Client: The target is the bacterial SsrA-binding protein: MPRPEGRVLVAQNKKARHDYHIGDRVEAGLVLLGTEVKSLRAGRASLTDGFATIDDGEVWLRGVNIPEYKFGTHSHGPTRNRKLLLHRREIAKLEKEVANSGRTLVPLSIYFSDGYAKVEIAVATGKKDWDKRQTIAERDANREAQRALASRNKRGR

The starting binder is: MSLSDADKLRAQIRALFRELAEEPGEDGESDGDWASRLFQEGLERAGLLEPPDDDDEVFEARYRIIQDLHAEFDDILRNR

Predicted starting complex, target first:
């Protein structure tokens, strides 16, 4: 039987879109157990705590919860690390973007595309981290002002 | 990849999964962790997990084979 055509959403990461400035996106395949595919087909996944890392040229999806499927022979650990499948050129691009900028990789959505599971991941910068950089700059300016005041008060050397 | 090549690859990998499934789990390893490790090891030995430089159509075809193999693996585990 052919797999269904089209795109069927399983889960979105609304927290990531709220918490991050989202940059470049890429679609990746996932190395999944059959029990994981079954849970995804049932619409069960949580991306909220998900992130991806690149270790030795391999991309790993971490912290994503795909609940156990109780009717399988050997069910998966819900938050096991899952290898992502991308073109070598895509991995190289992502590696440059996260190594040089302090950015992170977050999953935005999991879906079936023509019946095959896919995940969209994105290069992301935390809005709080961006705000922290501004706040640190403001704190440094205030610290300089405080030092200037302290120097004035130390008259007489 | 031709249909004949894909069928040969699937047959090869089924045989490999059967061999791997005969090994016992490690101490403290859940059935799910055991299955995950064996599935990934089988794909890795078959050379299916290396990132390709293929064009998008060939990459997608390879990925679909990989994802379809989970059902083959489940069948092997179920029939042990």
């Amino acid at each position: 039987m052919p797999r269904p055509e089209g795109r069927v959403l399983v889960a979105q990461n609304k927290k990531a879109r709220h918490d991050y400035h989202i940059g470049d996106r890429v679609e990746a395949g996932l190395v999944l157990l059959g029990t994981e595919v079954k849970s995804l087909r049932a619409g069960r996944a949580s991306l909220t705590d998900g992130f991806a890392t690149i270790d030795d040229g391999e991309v790993w999806l971490r912290g994503v919860n795909i609940p156990e499927y109780k009717f399988g022979t050997h069910s998966h650990g819900p938050t096991r690390n899952r290898k992502l499948l991308l073109h070598r050129r895509e991995i190289a691009k992502l590696e440059k973007e996260v190594a040089n900028s302090g950015r992170t990789l977050v999953p935005l959505s999991i879906y079936f595309s023509d019946g095959y599971a896919k995940v969209e991941i994105a290069v992301a910068t935390g809005k709080k981290d961006w705000d922290k950089r501004q706040t640190i700059a403001e704190r440094d300016a205030n610290r300089e002002a405080q030092r200037a005041l302290a120097s004035r008060n130390k008259r007489g050397r | 990849m031709s249909l004949s090549d894909a069928d040969k690859l699937r047959a090869q990998i089924r045989a490999l999964f059967r061999e791997l499934a005969e090994e016992p789990g490690e101490d403290g390893e859940s059935d799910g962790d055991w299955a995950s490790r064996l599935f990934q090891e089988g794909l890795e030995r078959a050379g299916l997990l290396e990132p390709p430089d293929d064009d998008d159509e060939v990459f997608e075809a390879r990925y679909r084979i990989i994802q379809d193999l989970h059902a083959e693996f489940d069948d092997i585990l179920r029939n042990r």

Consultant: Nothing here is measured in a lab; every structure and outcome is a computed prediction.

Client: The first round changes the binder's phenylalanine 39 to aspartate and aspartate 68 to glutamate. Phe39, in the second helix, rests on the target's Val31 and Leu33; Asp68, in the third, pairs with Arg3 and hydrogen-bonds to Tyr116. Is predicted binding stronger or weaker?

Consultant: Much weaker, with no reliable bound arrangement. Putting charge against a hydrophobic patch is probably costly, but the substitutions' effects can't be separated.

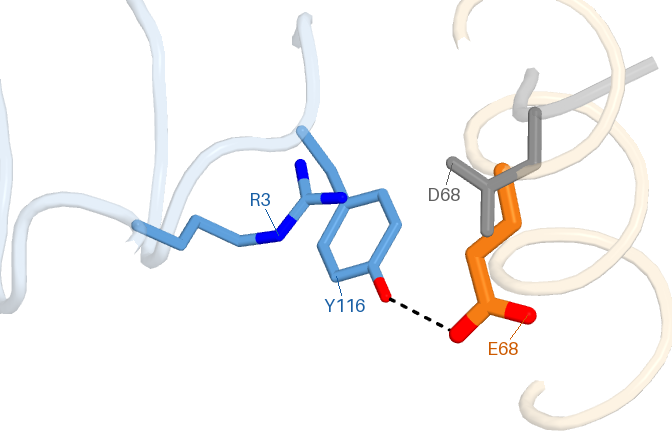
Aspartate 68 to glutamate near the target's Arg3 and Tyr116, with the old side chain gray, the new one orange and target residues blue. Each close-up shows one of several predicted models, with close polar atoms joined by dashes; the text goes by what most predictions agree on, which may be fewer bonds.

Client: Should leucine 49 to arginine, together with aspartate 68 to glutamate, be avoided? Leu49, in a binder loop, leans on the target's Lys83.

Consultant: Yes, predicted binding drops sharply, again without a credible complex. Arginine may repel Lys83, though Glu68 could be responsible in both rounds.

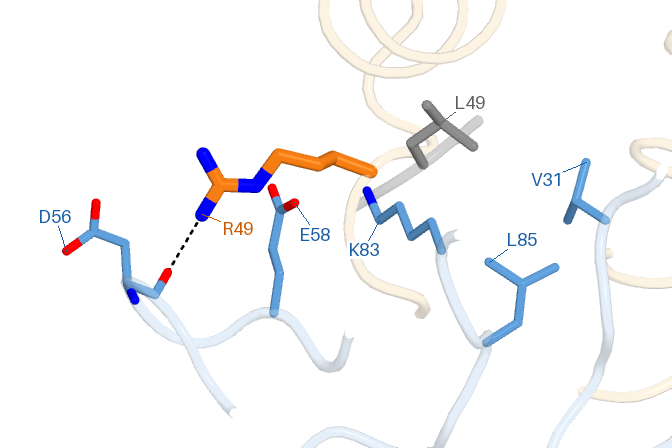
Leucine 49 to arginine, with the target's Val31, Lys83 and Leu85.

Client: Does leucine 43 to tyrosine give the target a stronger partner? This second-helix leucine only grazes the target's Val31.

Consultant: No, a far weaker one is predicted. Tyrosine settles against Val31, but the binder's Trp34, Ser36 and Phe39 lose contact with His74, Arg80 and Val31, respectively. The larger ring may displace the helix.

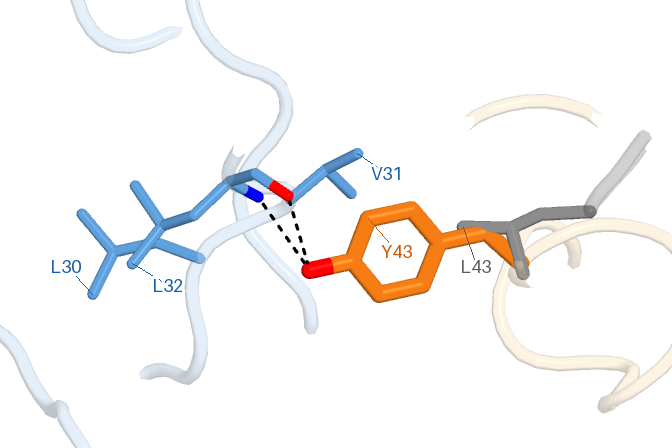
Leucine 43 to tyrosine, with the target's Leu30, Val31 and Leu32.

Client: How does aspartate 56 to valine fare? In the third helix, Asp56 hydrogen-bonds to the target's His87 and forms a salt bridge with Arg89.

Consultant: It fares worse in the prediction. Valine makes no lasting target contact, and like charges draw close elsewhere. This basic patch seems to need an acidic partner.

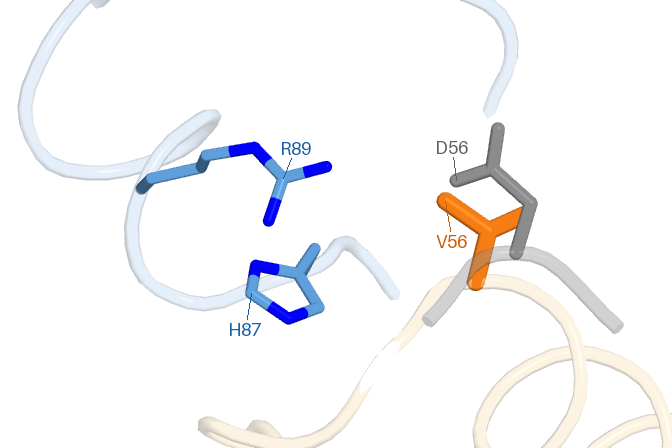
Aspartate 56 to valine, with the target's His87 and Arg89.

Client: Back at the light contact with the target's Val31, does leucine 43 to isoleucine bind more strongly or weakly than the parent sequence?

Consultant: More weakly, as modelled. Isoleucine loses that touch, while the binder's Asp31 leaves His74 and its Ile66 leaves Leu85. Given the tyrosine result too, leucine's shape may help seat the helices.

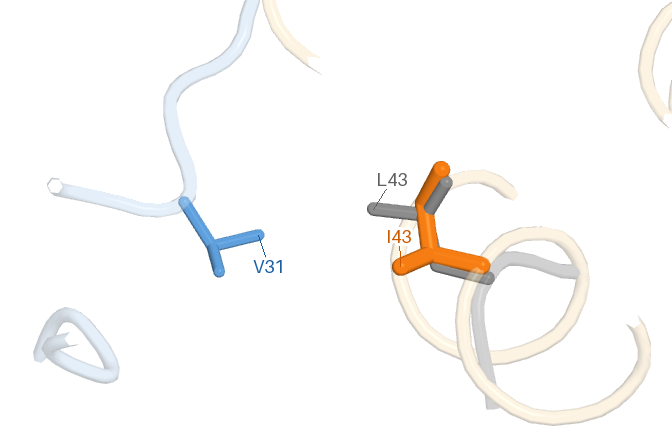
Leucine 43 to isoleucine, with the target's Val31.

Client: Should leucine 77 to asparagine be avoided? Late in the third helix, Leu77 lies against the target's His74.

Consultant: Yes, expected binding falls steeply, and no dependable complex emerges. Asparagine is polar and a poor helix former, so it may undermine both the contact and the helix.

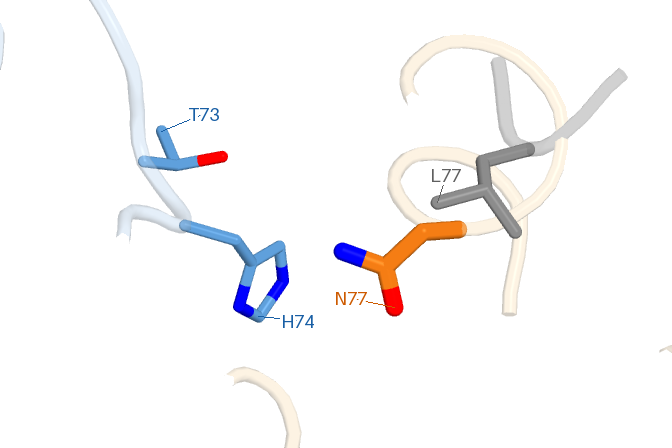
Leucine 77 to asparagine, with the target's Thr73 and His74.

Client: Does glutamine 40 to methionine make a stronger partner? From the second helix, Gln40 brushes the target's Trp60 and Lys83.

Consultant: No, an equivalent one is predicted. Methionine nestles against Val31 and Lys83, but the added packing brings no evident benefit. The parent sequence remains the starting binder.

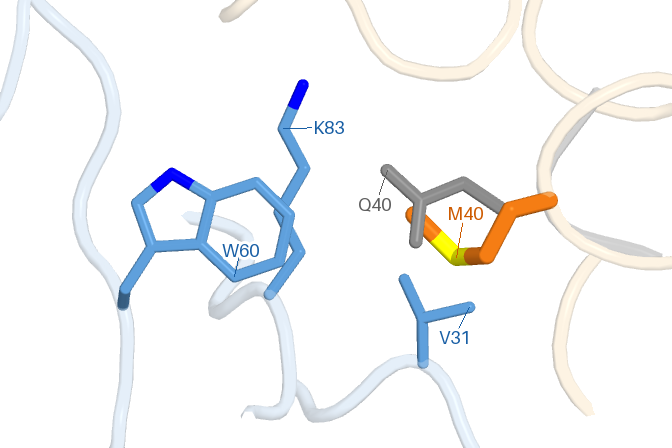
Glutamine 40 to methionine, with the target's Val31, Trp60 and Lys83.

Client: How does serine 36 to alanine fare? This second-helix serine touches the target's Leu33 and Arg80, hydrogen-bonding to the latter.

Consultant: It is predicted to fare better, and joins the parent sequence. Alanine keeps both contacts without the hydrogen bond. Its preference for helices and its fit beside nonpolar Leu33 plausibly outweigh that loss.

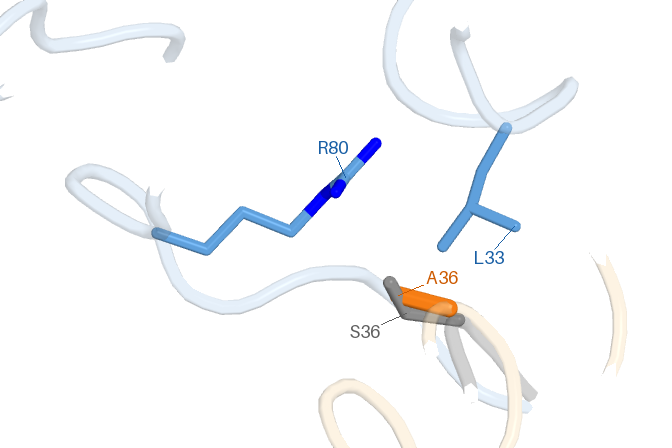
Serine 36 to alanine, with the target's Leu33 and Arg80.

Client: Is aspartate 33 to phenylalanine stronger or weaker? Early in the second helix, Asp33 just reaches the target's Gly77 and Arg80.

Consultant: Weaker, by prediction. The ring only skims His76 and Arg80, although the binder's Gly32 gains a backbone hydrogen bond with Ser75. Perhaps a favorable charge near Arg80 is traded for an exposed greasy group.

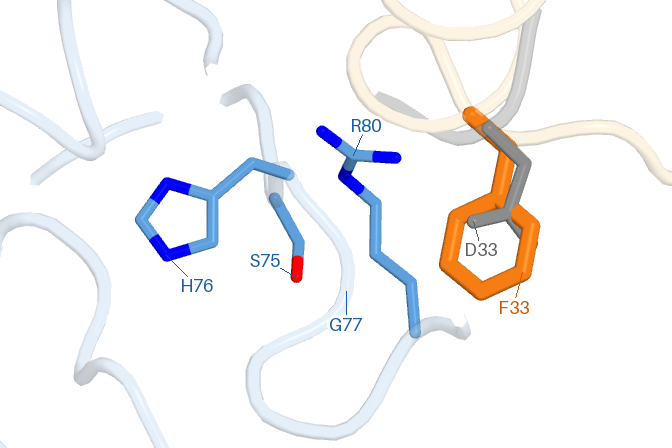
Aspartate 33 to phenylalanine, with the target's Ser75, His76, Gly77 and Arg80.

Client: Should proline 52 to alanine with glutamine 67 to arginine be avoided? The loop's Pro52 touches the target's His87 and bonds backbone to backbone with Arg88. Gln67, in the third helix, contacts Tyr116 and Ala117, hydrogen-bonding to the latter's backbone.

Consultant: Yes, modelled binding drops greatly, leaving no trustworthy arrangement. Arginine might be repelled by the target's nearby Arg3, or alanine might loosen the loop; neither is tried alone.

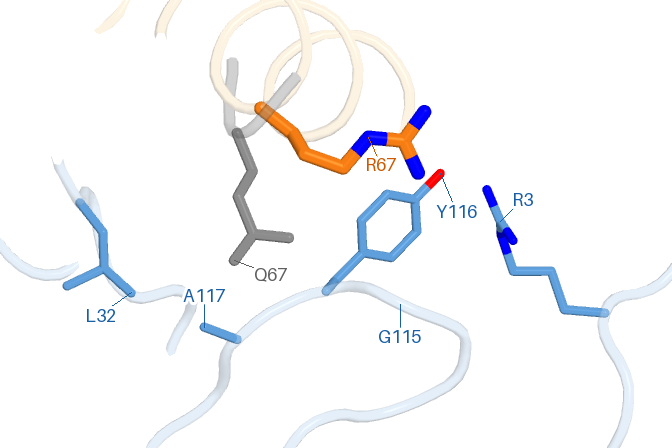
Glutamine 67 to arginine, with the target's Arg3, Tyr116 and Ala117.

Client: Does arginine 64 to tyrosine give a stronger partner? From the third helix, Arg64 forms a salt bridge with the target's Asp114 and lies against Tyr116.

Consultant: No, a much weaker one is expected. Tyrosine still meets Tyr116, but the salt bridge disappears, the binder's Leu49 and Ile66 leave Leu85, and its Gln67 stops packing against Ala117. The charge pair probably anchors this helix.

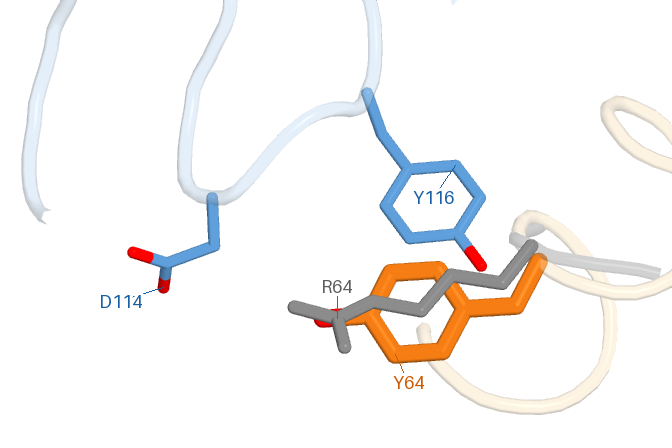
Arginine 64 to tyrosine, with the target's Asp114 and Tyr116.

Client: How does aspartate 55 to glutamate fare? This loop residue hardly reaches the target's His87.

Consultant: About equally in the prediction, so it isn't kept. Glutamate has the same charge and marginal contact, which may explain the tolerance, though the binder's Tyr63 loses its packing against Leu30.

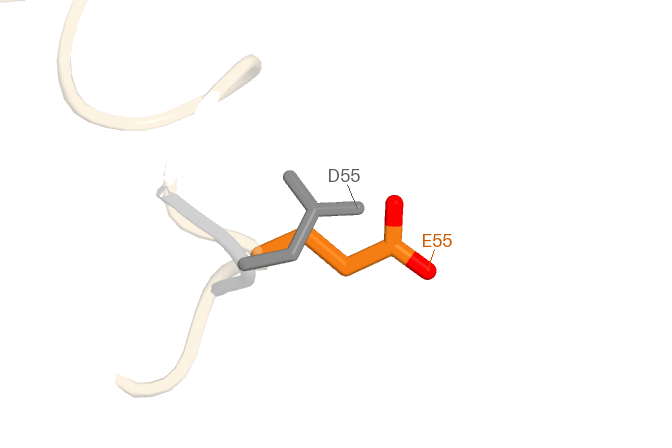
Aspartate 55 to glutamate, with no target residue near enough to draw.

Client: Is glutamine 67 to phenylalanine with alanine 71 to phenylalanine stronger or weaker? Gln67 has its contacts with the target's Tyr116 and Ala117; Ala71, one helical turn later, has no consistent partner.

Consultant: Stronger, as computed, and both enter the parent sequence. Phe67 gives up the hydrogen bond but keeps both neighbors and reaches Val37, while Phe71 makes no lasting target contact. Elsewhere, backbone hydrogen bonds form with the target's Ser75 and Arg89, and some packing is lost. Covering hydrophobic surface with Phe67 is a plausible reason, but this round can't divide the credit.

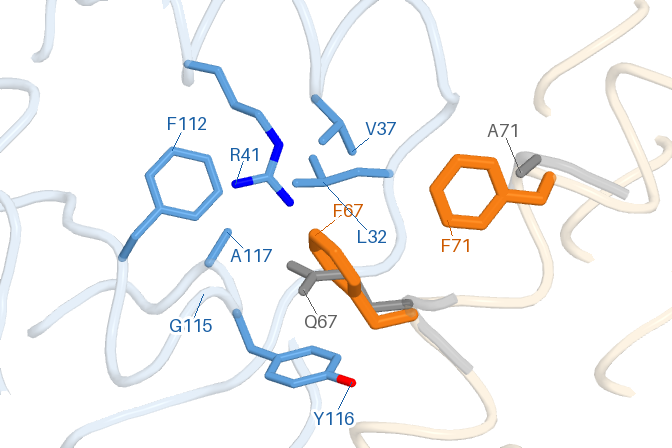
Glutamine 67 to phenylalanine and alanine 71 to phenylalanine, with the target's Val37, Tyr116 and Ala117.

Client: Should phenylalanine 67 to threonine be avoided? The ring currently spans the target's Val37, Tyr116 and Ala117.

Consultant: Yes, predicted binding drops. Threonine retains only Tyr116, and contacts gained elsewhere with the target's His74 and Leu33 don't compensate. That suggests the ring itself contributes, by filling space threonine cannot.

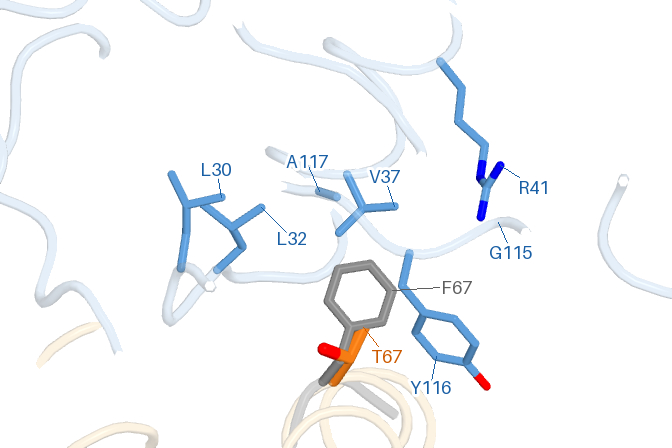
Phenylalanine 67 to threonine, with the target's Val37, Tyr116 and Ala117.

Client: Does phenylalanine 59 to leucine with phenylalanine 67 to leucine make a stronger partner? Phe59, in the third helix, covers the target's Leu85, Leu86 and His87, while Phe67 covers Val37, Tyr116 and Ala117.

Consultant: No, a far weaker one is predicted, with no convincing complex. Leucine is hydrophobic too, so ring size or flatness probably matters at one or both sites.

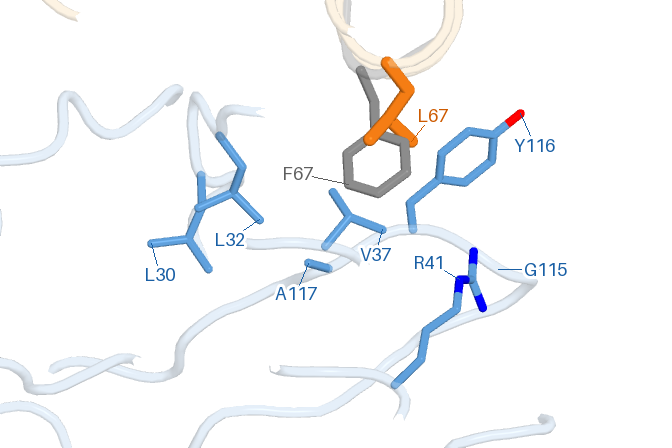
Phenylalanine 67 to leucine, with the target's Val37, Tyr116 and Ala117.

Client: How does proline 52 to glutamine fare? In the parent sequence, this loop proline shares a backbone hydrogen bond with the target's Arg88.

Consultant: It fares better in the prediction and is kept. The backbone bond persists, the binder's Asp54 adds a hydrogen bond to His87, Leu49 regains Leu85, and Gln40 shifts from Trp60 to Lys83. Glutamine's side chain gains no contact itself, so a freer loop may let its neighbors settle.

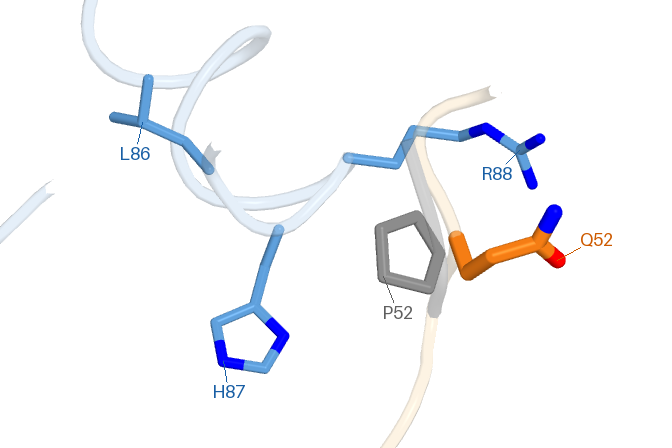
Proline 52 to glutamine, with the target's Leu86, His87 and Arg88.

Client: Which design is best overall?

Consultant: The one carrying Ala36, Gln52, Phe67 and Phe71, predicted to bind far better than the start: MSLSDADKLRAQIRALFRELAEEPGEDGESDGDWAARLFQEGLERAGLLEPQDDDDEVFEARYRIIFDLHFEFDDILRNR

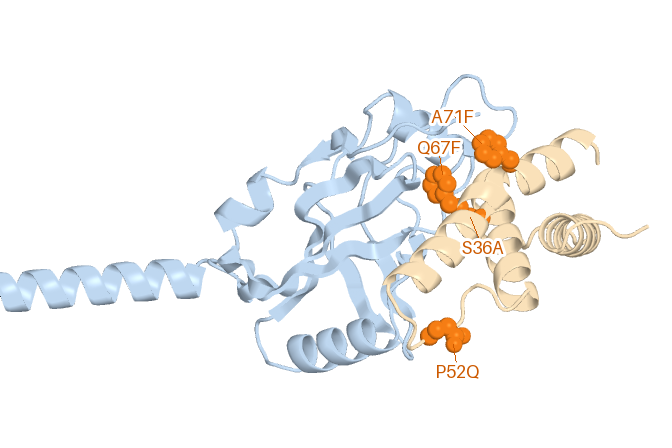
The whole final complex, with the target pale blue, the binder pale orange and side chains that differ from the start as orange spheres.

Client: What does this target want from a binder?

Consultant: The predictions favor a hydrophobic center flanked by complementary charges. The binder's Phe39 covers the target's Val31 and Leu33, Phe59 covers Leu85 through His87, Phe67 reaches Val37 and Tyr116, and Leu77 meets His74. Tyr63, never varied, packs centrally and hydrogen-bonds to the backbones of Leu30 and Ala117. Around these, the predictions favor acidic Asp56 facing His87 and Arg89, and basic Arg64 facing Asp114. They also prefer alanine at binder position 36, leucine at 43 and glutamine at 52, while 40 and 55 tolerate the substitutions tried.

They argue against breaking those charge pairs, making position 77 polar, shrinking the ring at 67, or adding an aromatic at 33 or 43. Losses involving positions 39, 49, 59 and 68 come only from paired substitutions, so their individual needs are less certain.